The target was a UbiD family decarboxylase from Oxalobacteraceae, possibly a single domain of it.

Target sequence: MDNQIKAIIPDDESILIEGRKLVEREEIADVLKAALQRDPDFILVIEPIVNAPYMGVGKLLYTCQRIGVPPENLRYTMENGEVVTFDELRARTPAEPV

Starting nanobody, numbered sequentially along the chain: EVQLVESGGGVVQPGGSLRLSCAASGSRFSESVIAWYRQAPGKQRELVALIDTSGNSDSADSVKGRFTISRVNAKDTVYLQMNSLRPEDTALYYCYMFRLKRYAFWDYWGQGTLVTVSS

The two are predicted to dock like this:
């Protein structure tokens, strides 16, 4: 069954999870804690809309580590809709230009 | 290539202070999120503090009020000021940096600097 929760990053300041617009780190933590209680193996699928989603991803990574969501449970949505791990995203990323 | 070099570790008595530095080279430092992690013997690596590209920062609950992360983009350097040190802060401290475009992810780890807090 689907144990995925989608986190949409639509702009530079907010995250959408389960239809809720979240801005503050404690709001994000509360939603993710509730998800963890429902299913400790849930998968967090990050869907970036904004071109440089580092603010939203940073908030999610920090919060997940703080509350105990394993980093291997995080996924990222590619341009073609494919959902990948961060290891896969890293592997597909061209070398950073010096 | 991108390199992160930590420094400032050492041996200190409980209640003491240390300032760790992480110098980046070959990177787009000002466009990166930077964090300090630590790993004590026999334990998993844990996030200690994080600072984003705008300078907004946060620290783990276990060190909040005692550790402060900061960055100086002109020097490509991030700092961790550690005050009121306790024996349980003994660990290898790692600098971690990442940059994210919509479909591109680069991250880098330093080699670590050892902090020992002992009486």
């Amino acid at each position: 069954m689907d144990n995925q929760i989608k986190a949409i990053i639509p702009d530079d300041e907010s995250i959408l999870i389960e239809g809720r617009k979240l801005v503050e780190r404690e709001e994000i933590a509360d939603v993710l804690k509730a998800a963890l209680q429902r299913d400790p193996d849930f998968i967090l699928v990050i869907e970036p809309i904004v071109n440089a989603p580092y603010m939203g991803v940073g908030k999610l990574l920090y919060t997940c580590q703080r509350i105990g969501v394993p980093p291997e449970n995080l996924r990222y949505t590619m341009e073609n809709g494919e959902v990948v791990t961060f290891d896969e995203l890293r592997a597909r990323t061209p070398a950073e230009p010096v | 290539e991108v390199q992160l070099v930590e420094s400032g570790g050492g041996v200190v008595q409980p209640g003491g202070s240390l300032r760790l530095s992480c110098a980046a080279s070959g990177s787009r430092f000002s466009e990166s999120v930077i964090a300090w992690y630590r790993q004590a013997p026999g334990k998993q690596r844990e996030l200690v503090a994080l600072i984003d590209t705008s300078g907004n920062s946060d620290s783990a609950d276990s060190v909040k009020g005692r550790f402060t992360i900061s960055r100086v983009n002109a020097k490509d350097t991030v700092y961790l000021q550690m005050n009121s040190l306790r024996p349980e802060d003994t660990a290898l401290y790692y600098c971690y940096m990442f940059r994210l475009k919509r479909y591109a992810f680069w991250d880098y780890w330093g080699q670590g600097t050892l902090v020992t807090v002992s009486s």

Every structure and binding effect described here was predicted by computation, not measured.

The first step mutated the binder's Ser32 to Asn, at a CDR1 position with no steady target contact. Following this mutation, the nanobody was predicted to bind about as tightly as the starting design, which remained the reference. Asn32 found no steady partner either.

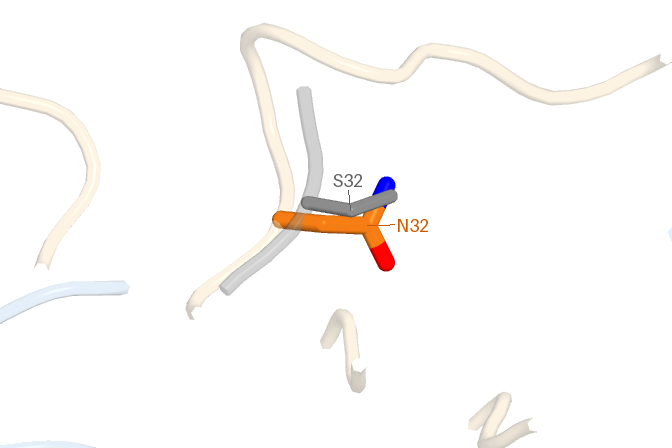
Ser32 to Asn, with the old side chain gray and the new one orange; target residues, blue in close-ups, are too distant to appear here. Dashes in these pictures mark polar contacts in a single prediction; the description keeps to bonds found in a majority of the models.

Next, in the binder's CDR3, came Tyr103 to Met and Phe105 to Trp. Tyr103 had rested on the target's Met78 and Glu79, and Phe105 against its helical Phe86, Leu89 and Arg90. In silico, the pair lowered affinity. Met103 lost Met78, while Trp105 exchanged Arg90 for the target's Val57 and Leu61, suggesting that the larger ring sat differently. Either mutation could have been responsible.

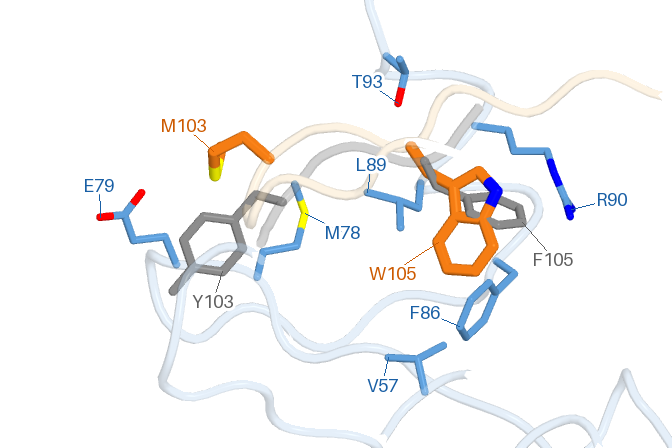
Tyr103 to Met and Phe105 to Trp, with target Val57, Met78, Glu79, Phe86, Leu89 and Arg90.

The binder's Phe98 to Tyr and Ala104 to Leu were evaluated together, at CDR3 positions touching the target's Leu61 and Thr93, respectively. The result was a tighter predicted binder and became the reference. Both residues kept their partners. Leucine may have covered Thr93 more fully, but the contacts did not establish which mutation helped.

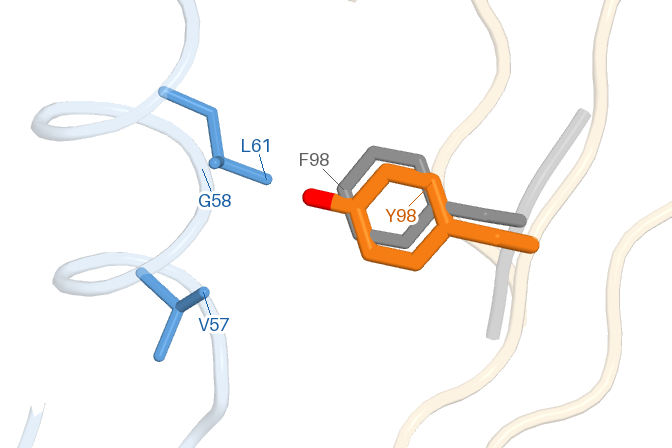
Phe98 to Tyr, with target Val57, Gly58 and Leu61.

The binder's Trp106 had lain against the target's Thr93 and Glu96 and hydrogen-bonded to its Pro94 backbone. Under Trp106 to Asn, the modelled interface became weaker. Asparagine kept the hydrogen bond and the Glu96 contact but lost Thr93, so the broad indole surface probably mattered.

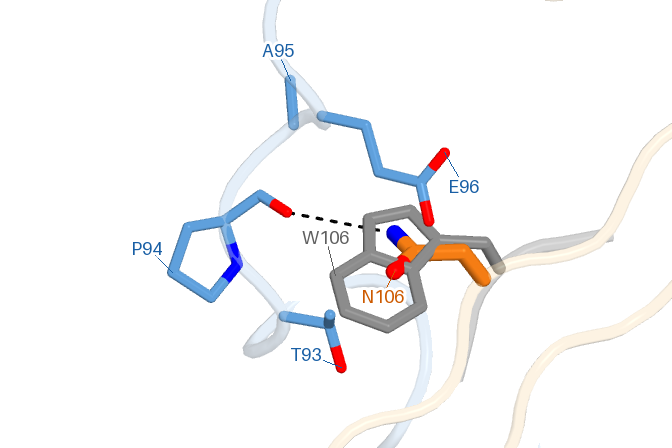
Trp106 to Asn, with target Thr93, Pro94, Ala95 and Glu96.

The binder's Arg28 only grazed the target's Glu96, while its Leu104 leaned on the target's Thr93. When we introduced Arg28 to Ile and Leu104 to Pro, we saw far looser predicted binding. No reliable pose emerged. Proline may have distorted CDR3, though its effect was not isolated.

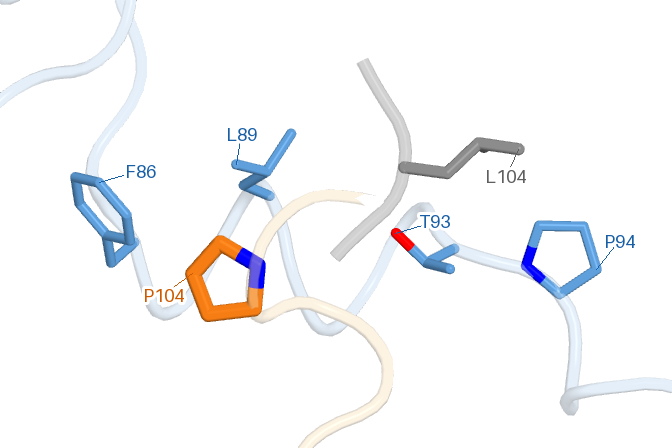
Leu104 to Pro, laid onto the earlier design's pose, with target Phe86, Leu89, Thr93 and Pro94.

In CDR2, the binder's Asp58 sat against the target's Tyr62. As far as predicted binding went, Asp58 to Gly was detrimental. Glycine lost that contact and merely brushed the target's Arg25. Removing the side chain probably left Tyr62 less covered and may have loosened the loop.

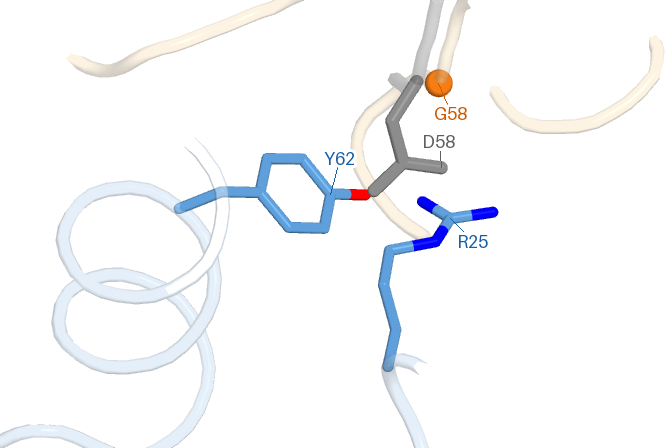
Asp58 to Gly, with target Arg25 and Tyr62.

The binder's Leu100 nestled against the target's Val57 and Tyr76, and its Tyr108 hydrogen-bonded to the target's Glu96. Following Leu100 to Arg and Tyr108 to Lys, the nanobody was expected to bind far less tightly. Its pose was too uncertain to read. Burying a charge in a hydrophobic site was a plausible cost, but so was losing the tyrosine.

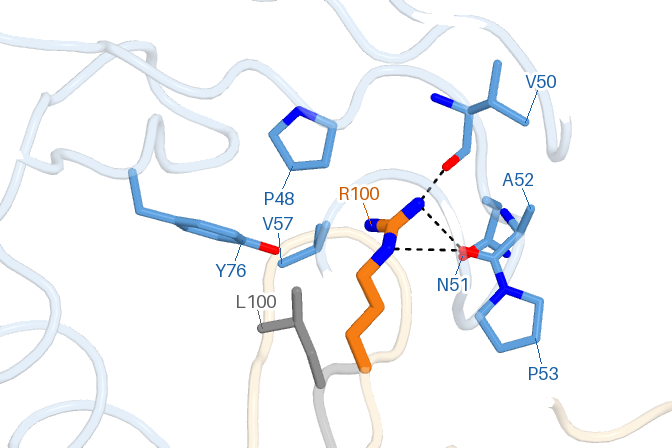
Leu100 to Arg, with target Pro48, Val50, Pro53, Val57 and Tyr76.

Another step took the binder's Arg99 to Ile, at a position that formed a salt bridge with the target's Glu96. In silico, this reduced affinity. Isoleucine made no steady contact, suggesting that this acidic target loop needed a long, positively charged partner.

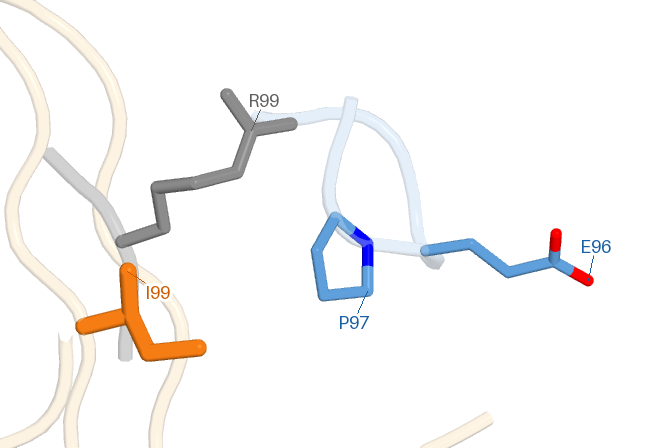
Arg99 to Ile, with target Glu96 and Pro97.

The binder's Asn56 to Ser and Leu104 to Ala were evaluated next. Asn56 had no steady partner, and Leu104 touched the target's Thr93. The result was a looser predicted binder. Ser56 barely reached the target's Arg25, and Ala104 still met Thr93. This fitted a preference for leucine's larger surface, although position 104 again changed in company.

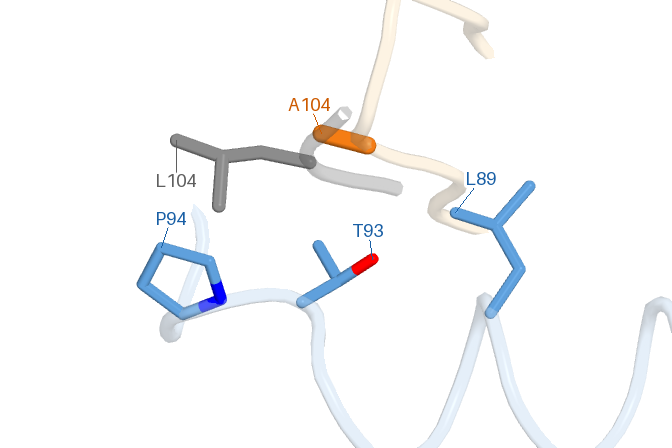
Leu104 to Ala, with target Leu89, Thr93 and Pro94.

Ser32 to Asn returned alongside Ser54 to Arg in the binder's CDR2, neither serine having a steady target contact. Under these mutations, the computed interface became stronger, and both were carried forward. Arg54 formed a salt bridge with the target's Glu13 and lay along its Met55. Asn32 still had no steady partner and had earlier been neutral alone, so arginine's reach and charge were the likelier cause.

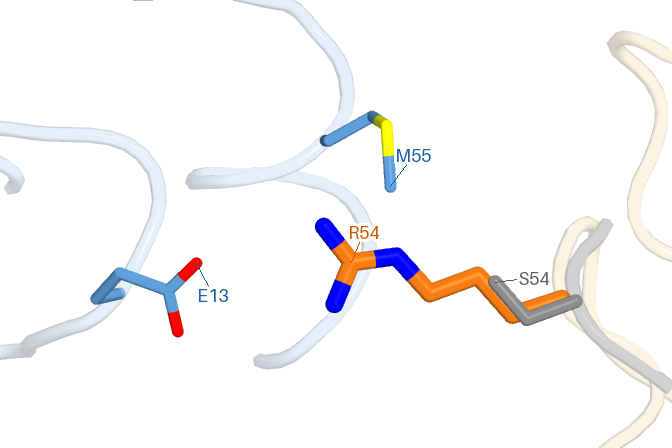
Ser54 to Arg, with the old binder laid onto the new pose, beside target Glu13 and Met55.

The binder's Asn56 now shared a backbone hydrogen bond with the target's Tyr62, while its Phe105 still lay against the target's Phe86, Leu89 and Arg90. On introducing Asn56 to Phe and Phe105 to Asn, we saw much looser binding in the prediction. Phe56 traded its bond for contact with the target's Arg25. Asn105 hydrogen-bonded to Arg90 but lost Phe86, probably a poor exchange for aromatic packing, though either mutation could have contributed.

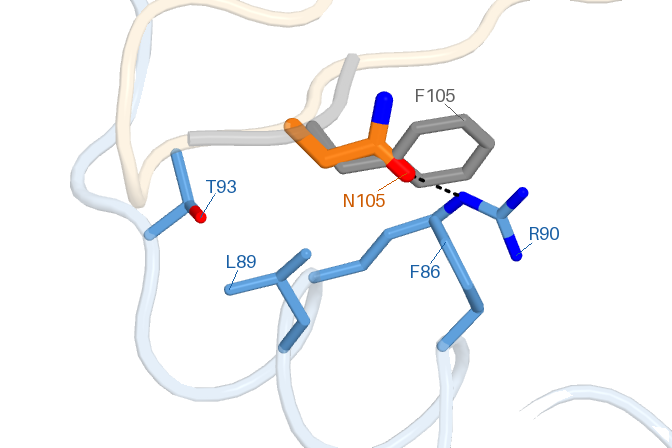
Phe105 to Asn, with target Phe86, Leu89, Arg90 and Thr93.

The following step combined the binder's Lys101 to Trp and Trp106 to Gln. Lys101 had skimmed the target's Tyr54, and Trp106 had held its Thr93, Pro94 and Glu96. For predicted binding, the combination was severely detrimental. Trp101 hardly touched the target's Ala52, and Gln106 lost the hydrogen bond to Pro94. As with asparagine, an amide seemed a poor substitute for the indole, although Trp101 may have added to the loss.

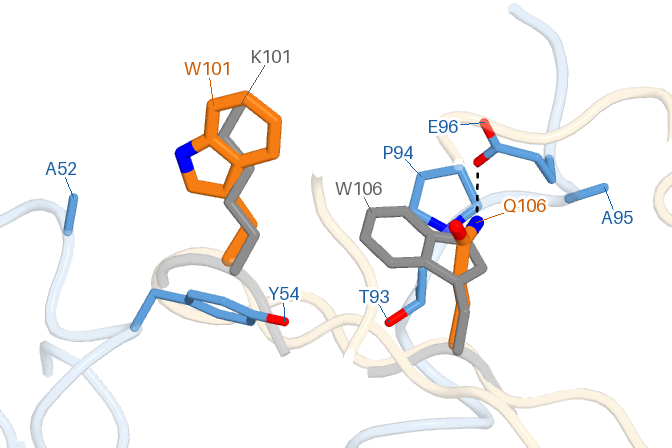
Lys101 to Trp and Trp106 to Gln, with target Ala52, Tyr54, Thr93, Pro94 and Glu96.

The binder's Tyr98 touched the target's Leu61, and its Leu100 touched the target's Val57, Leu61 and Tyr76. Following Tyr98 to Leu and Leu100 to Ile, predicted binding was far weaker. Leu98 moved to the target's Tyr62, and Ile100 to its Tyr54 while keeping Val57. Neither reached Leu61, suggesting that shape mattered here as well as hydrophobicity.

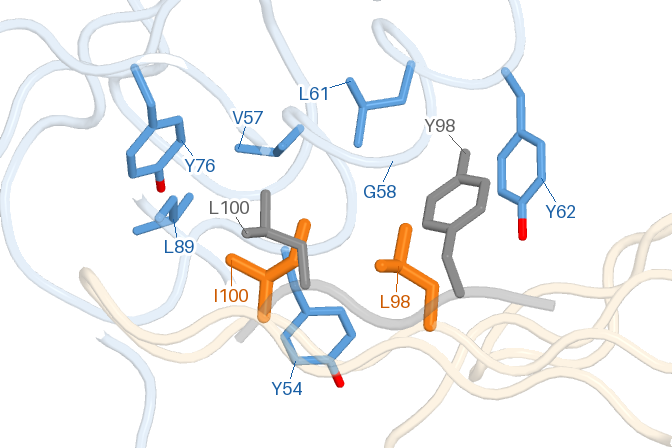
Tyr98 to Leu and Leu100 to Ile, with target Tyr54, Val57, Leu61, Tyr62 and Tyr76.

In CDR1, the binder's Glu31 made only glancing contact with the target's Tyr54. In silico, Glu31 to Asn lowered affinity. Asparagine touched Tyr54 just as lightly, so the local contacts did not explain the loss.

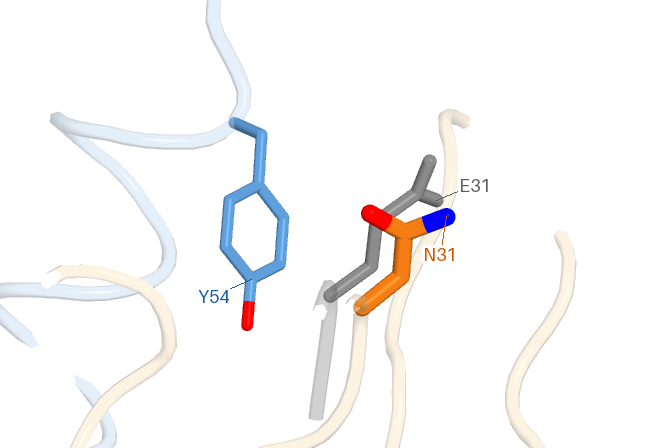
Glu31 to Asn, with target Tyr54.

The binder's Leu50 to Phe and Phe105 to Tyr were evaluated as a pair. Leu50 had contacted the target's Tyr62, Gln65 and Arg66, and Phe105 its Phe86, Leu89 and Arg90. The result was a far looser predicted binder. Tyr105 kept its contacts, whereas Phe50 lost Gln65, Arg66 and a backbone hydrogen bond to Tyr62, and met the target's Arg25. Crowding at position 50 was plausible, but a cost from the added hydroxyl could not be excluded.

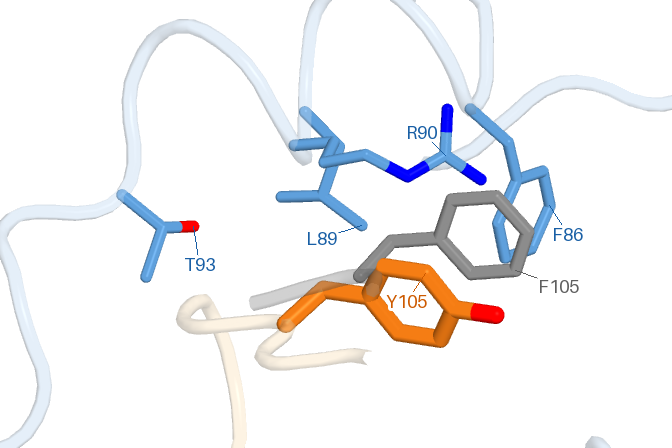
Phe105 to Tyr, with target Phe86, Leu89, Arg90 and Thr93.

The binder's Val33, in CDR1, only brushed the target's Tyr62 and Gln65. Under Val33 to Asp, the modelled interface grew stronger, giving a new reference. Asp33 settled against the target's Tyr54 and Tyr62 and made a backbone hydrogen bond with Tyr54, to which the binder's Asn32 now also hydrogen-bonded. The small polar residue apparently let CDR1 seat more closely against these tyrosines.

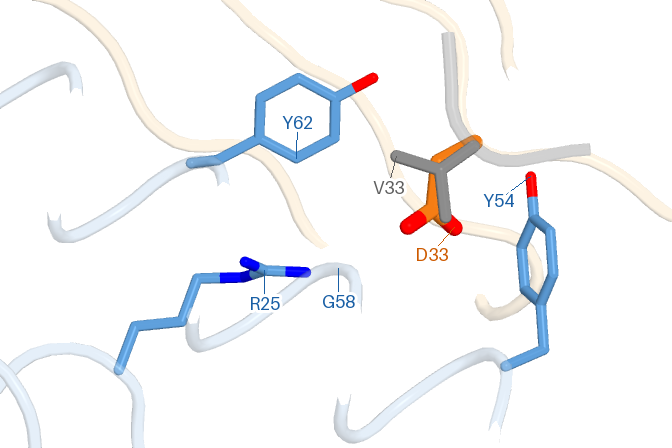
Val33 to Asp, with the old binder laid onto the new pose, beside target Arg25, Tyr54, Gly58 and Tyr62.

The binder's Phe105 still rested on the target's Phe86, Leu89 and Arg90. When we introduced Phe105 to Leu alone, we saw far looser predicted binding. Leucine retained Leu89, Arg90 and the backbone hydrogen bond to the target's Thr93, but lost Phe86. Contact between the aromatic rings thus appeared important.

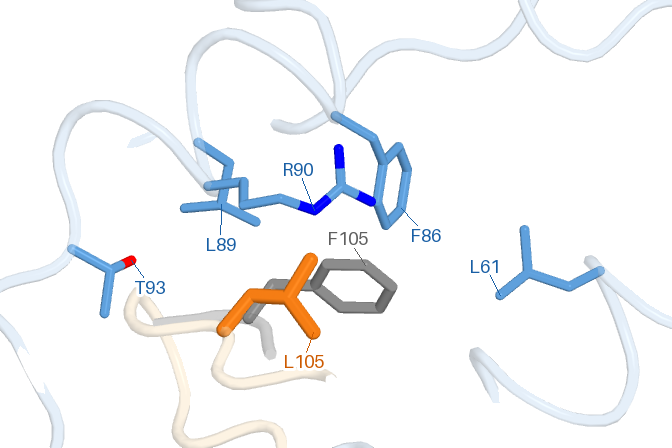
Phe105 to Leu, with target Leu61, Phe86, Leu89, Arg90 and Thr93.

Phe105 to Leu was then paired with Asp58 to Asn, the binder's Asp58 having by now formed a salt bridge with the target's Arg66. As far as computed binding went, the pair was strongly detrimental. Neutral Asn58 touched the target's Tyr62 and Arg66 without the bridge, and Leu105 again missed its Phe86. The pose shifted, and CDR1 lost its hydrogen bonds to the target's Tyr54. Since Leu105 alone had been so costly, the share due to Asn58 was unclear.

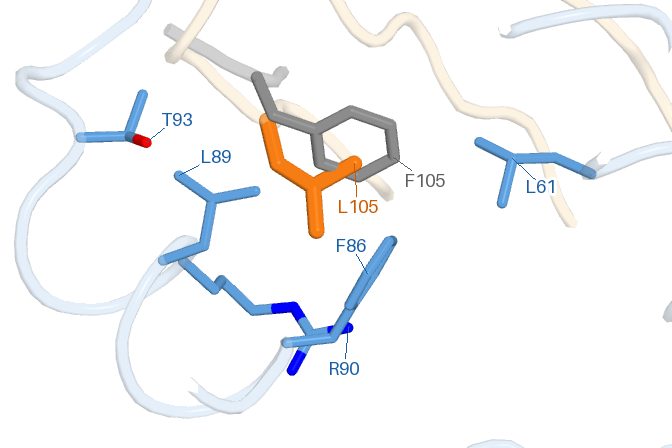
Phe105 to Leu, with target Leu61, Phe86, Leu89, Arg90 and Thr93.

The best design carried Ser32 to Asn, Val33 to Asp, Ser54 to Arg, Phe98 to Tyr and Ala104 to Leu. It was predicted to bind far better than the starting nanobody, with a confidently modelled interface.

Final sequence: EVQLVESGGGVVQPGGSLRLSCAASGSRFSENDIAWYRQAPGKQRELVALIDTRGNSDSADSVKGRFTISRVNAKDTVYLQMNSLRPEDTALYYCYMYRLKRYLFWDYWGQGTLVTVSS

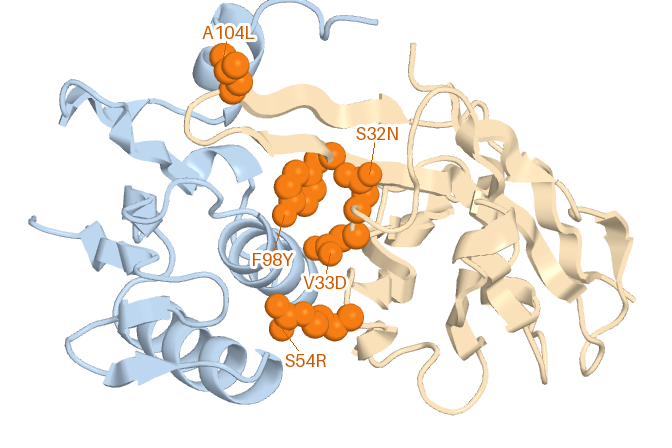
The final complex, with the target pale blue, the binder pale orange and side chains that differ from the start as orange spheres.

Overall, the predictions favored a CDR3 with Phe105 against the target's Phe86, Leu89 and Arg90, Trp106 along its Thr93 to Glu96 loop, and a positive Arg99 paired with its Glu96. Support for the binder's Tyr98, Leu100 and Leu104 came only from paired mutations. The binder's Arg102, never varied, hydrogen-bonded to the target's backbone at Pro48 and Ile49.

Around the target's Tyr54 and Tyr62, the predictions favored small polar side chains at binder positions 32 and 33. The binder's Asp58 suited the target's Arg66, and its Arg54 lay on the target's Met55, although the bridge to Glu13 was absent from the final model. The changes to avoid were shrinking the aromatics at binder positions 105 and 106, removing the charge at 99, and replacing Glu31 with Asn or Asp58 with Gly. Proline at 104, arginine at 100 and a ring at 50 were also suspect, though none was tested alone.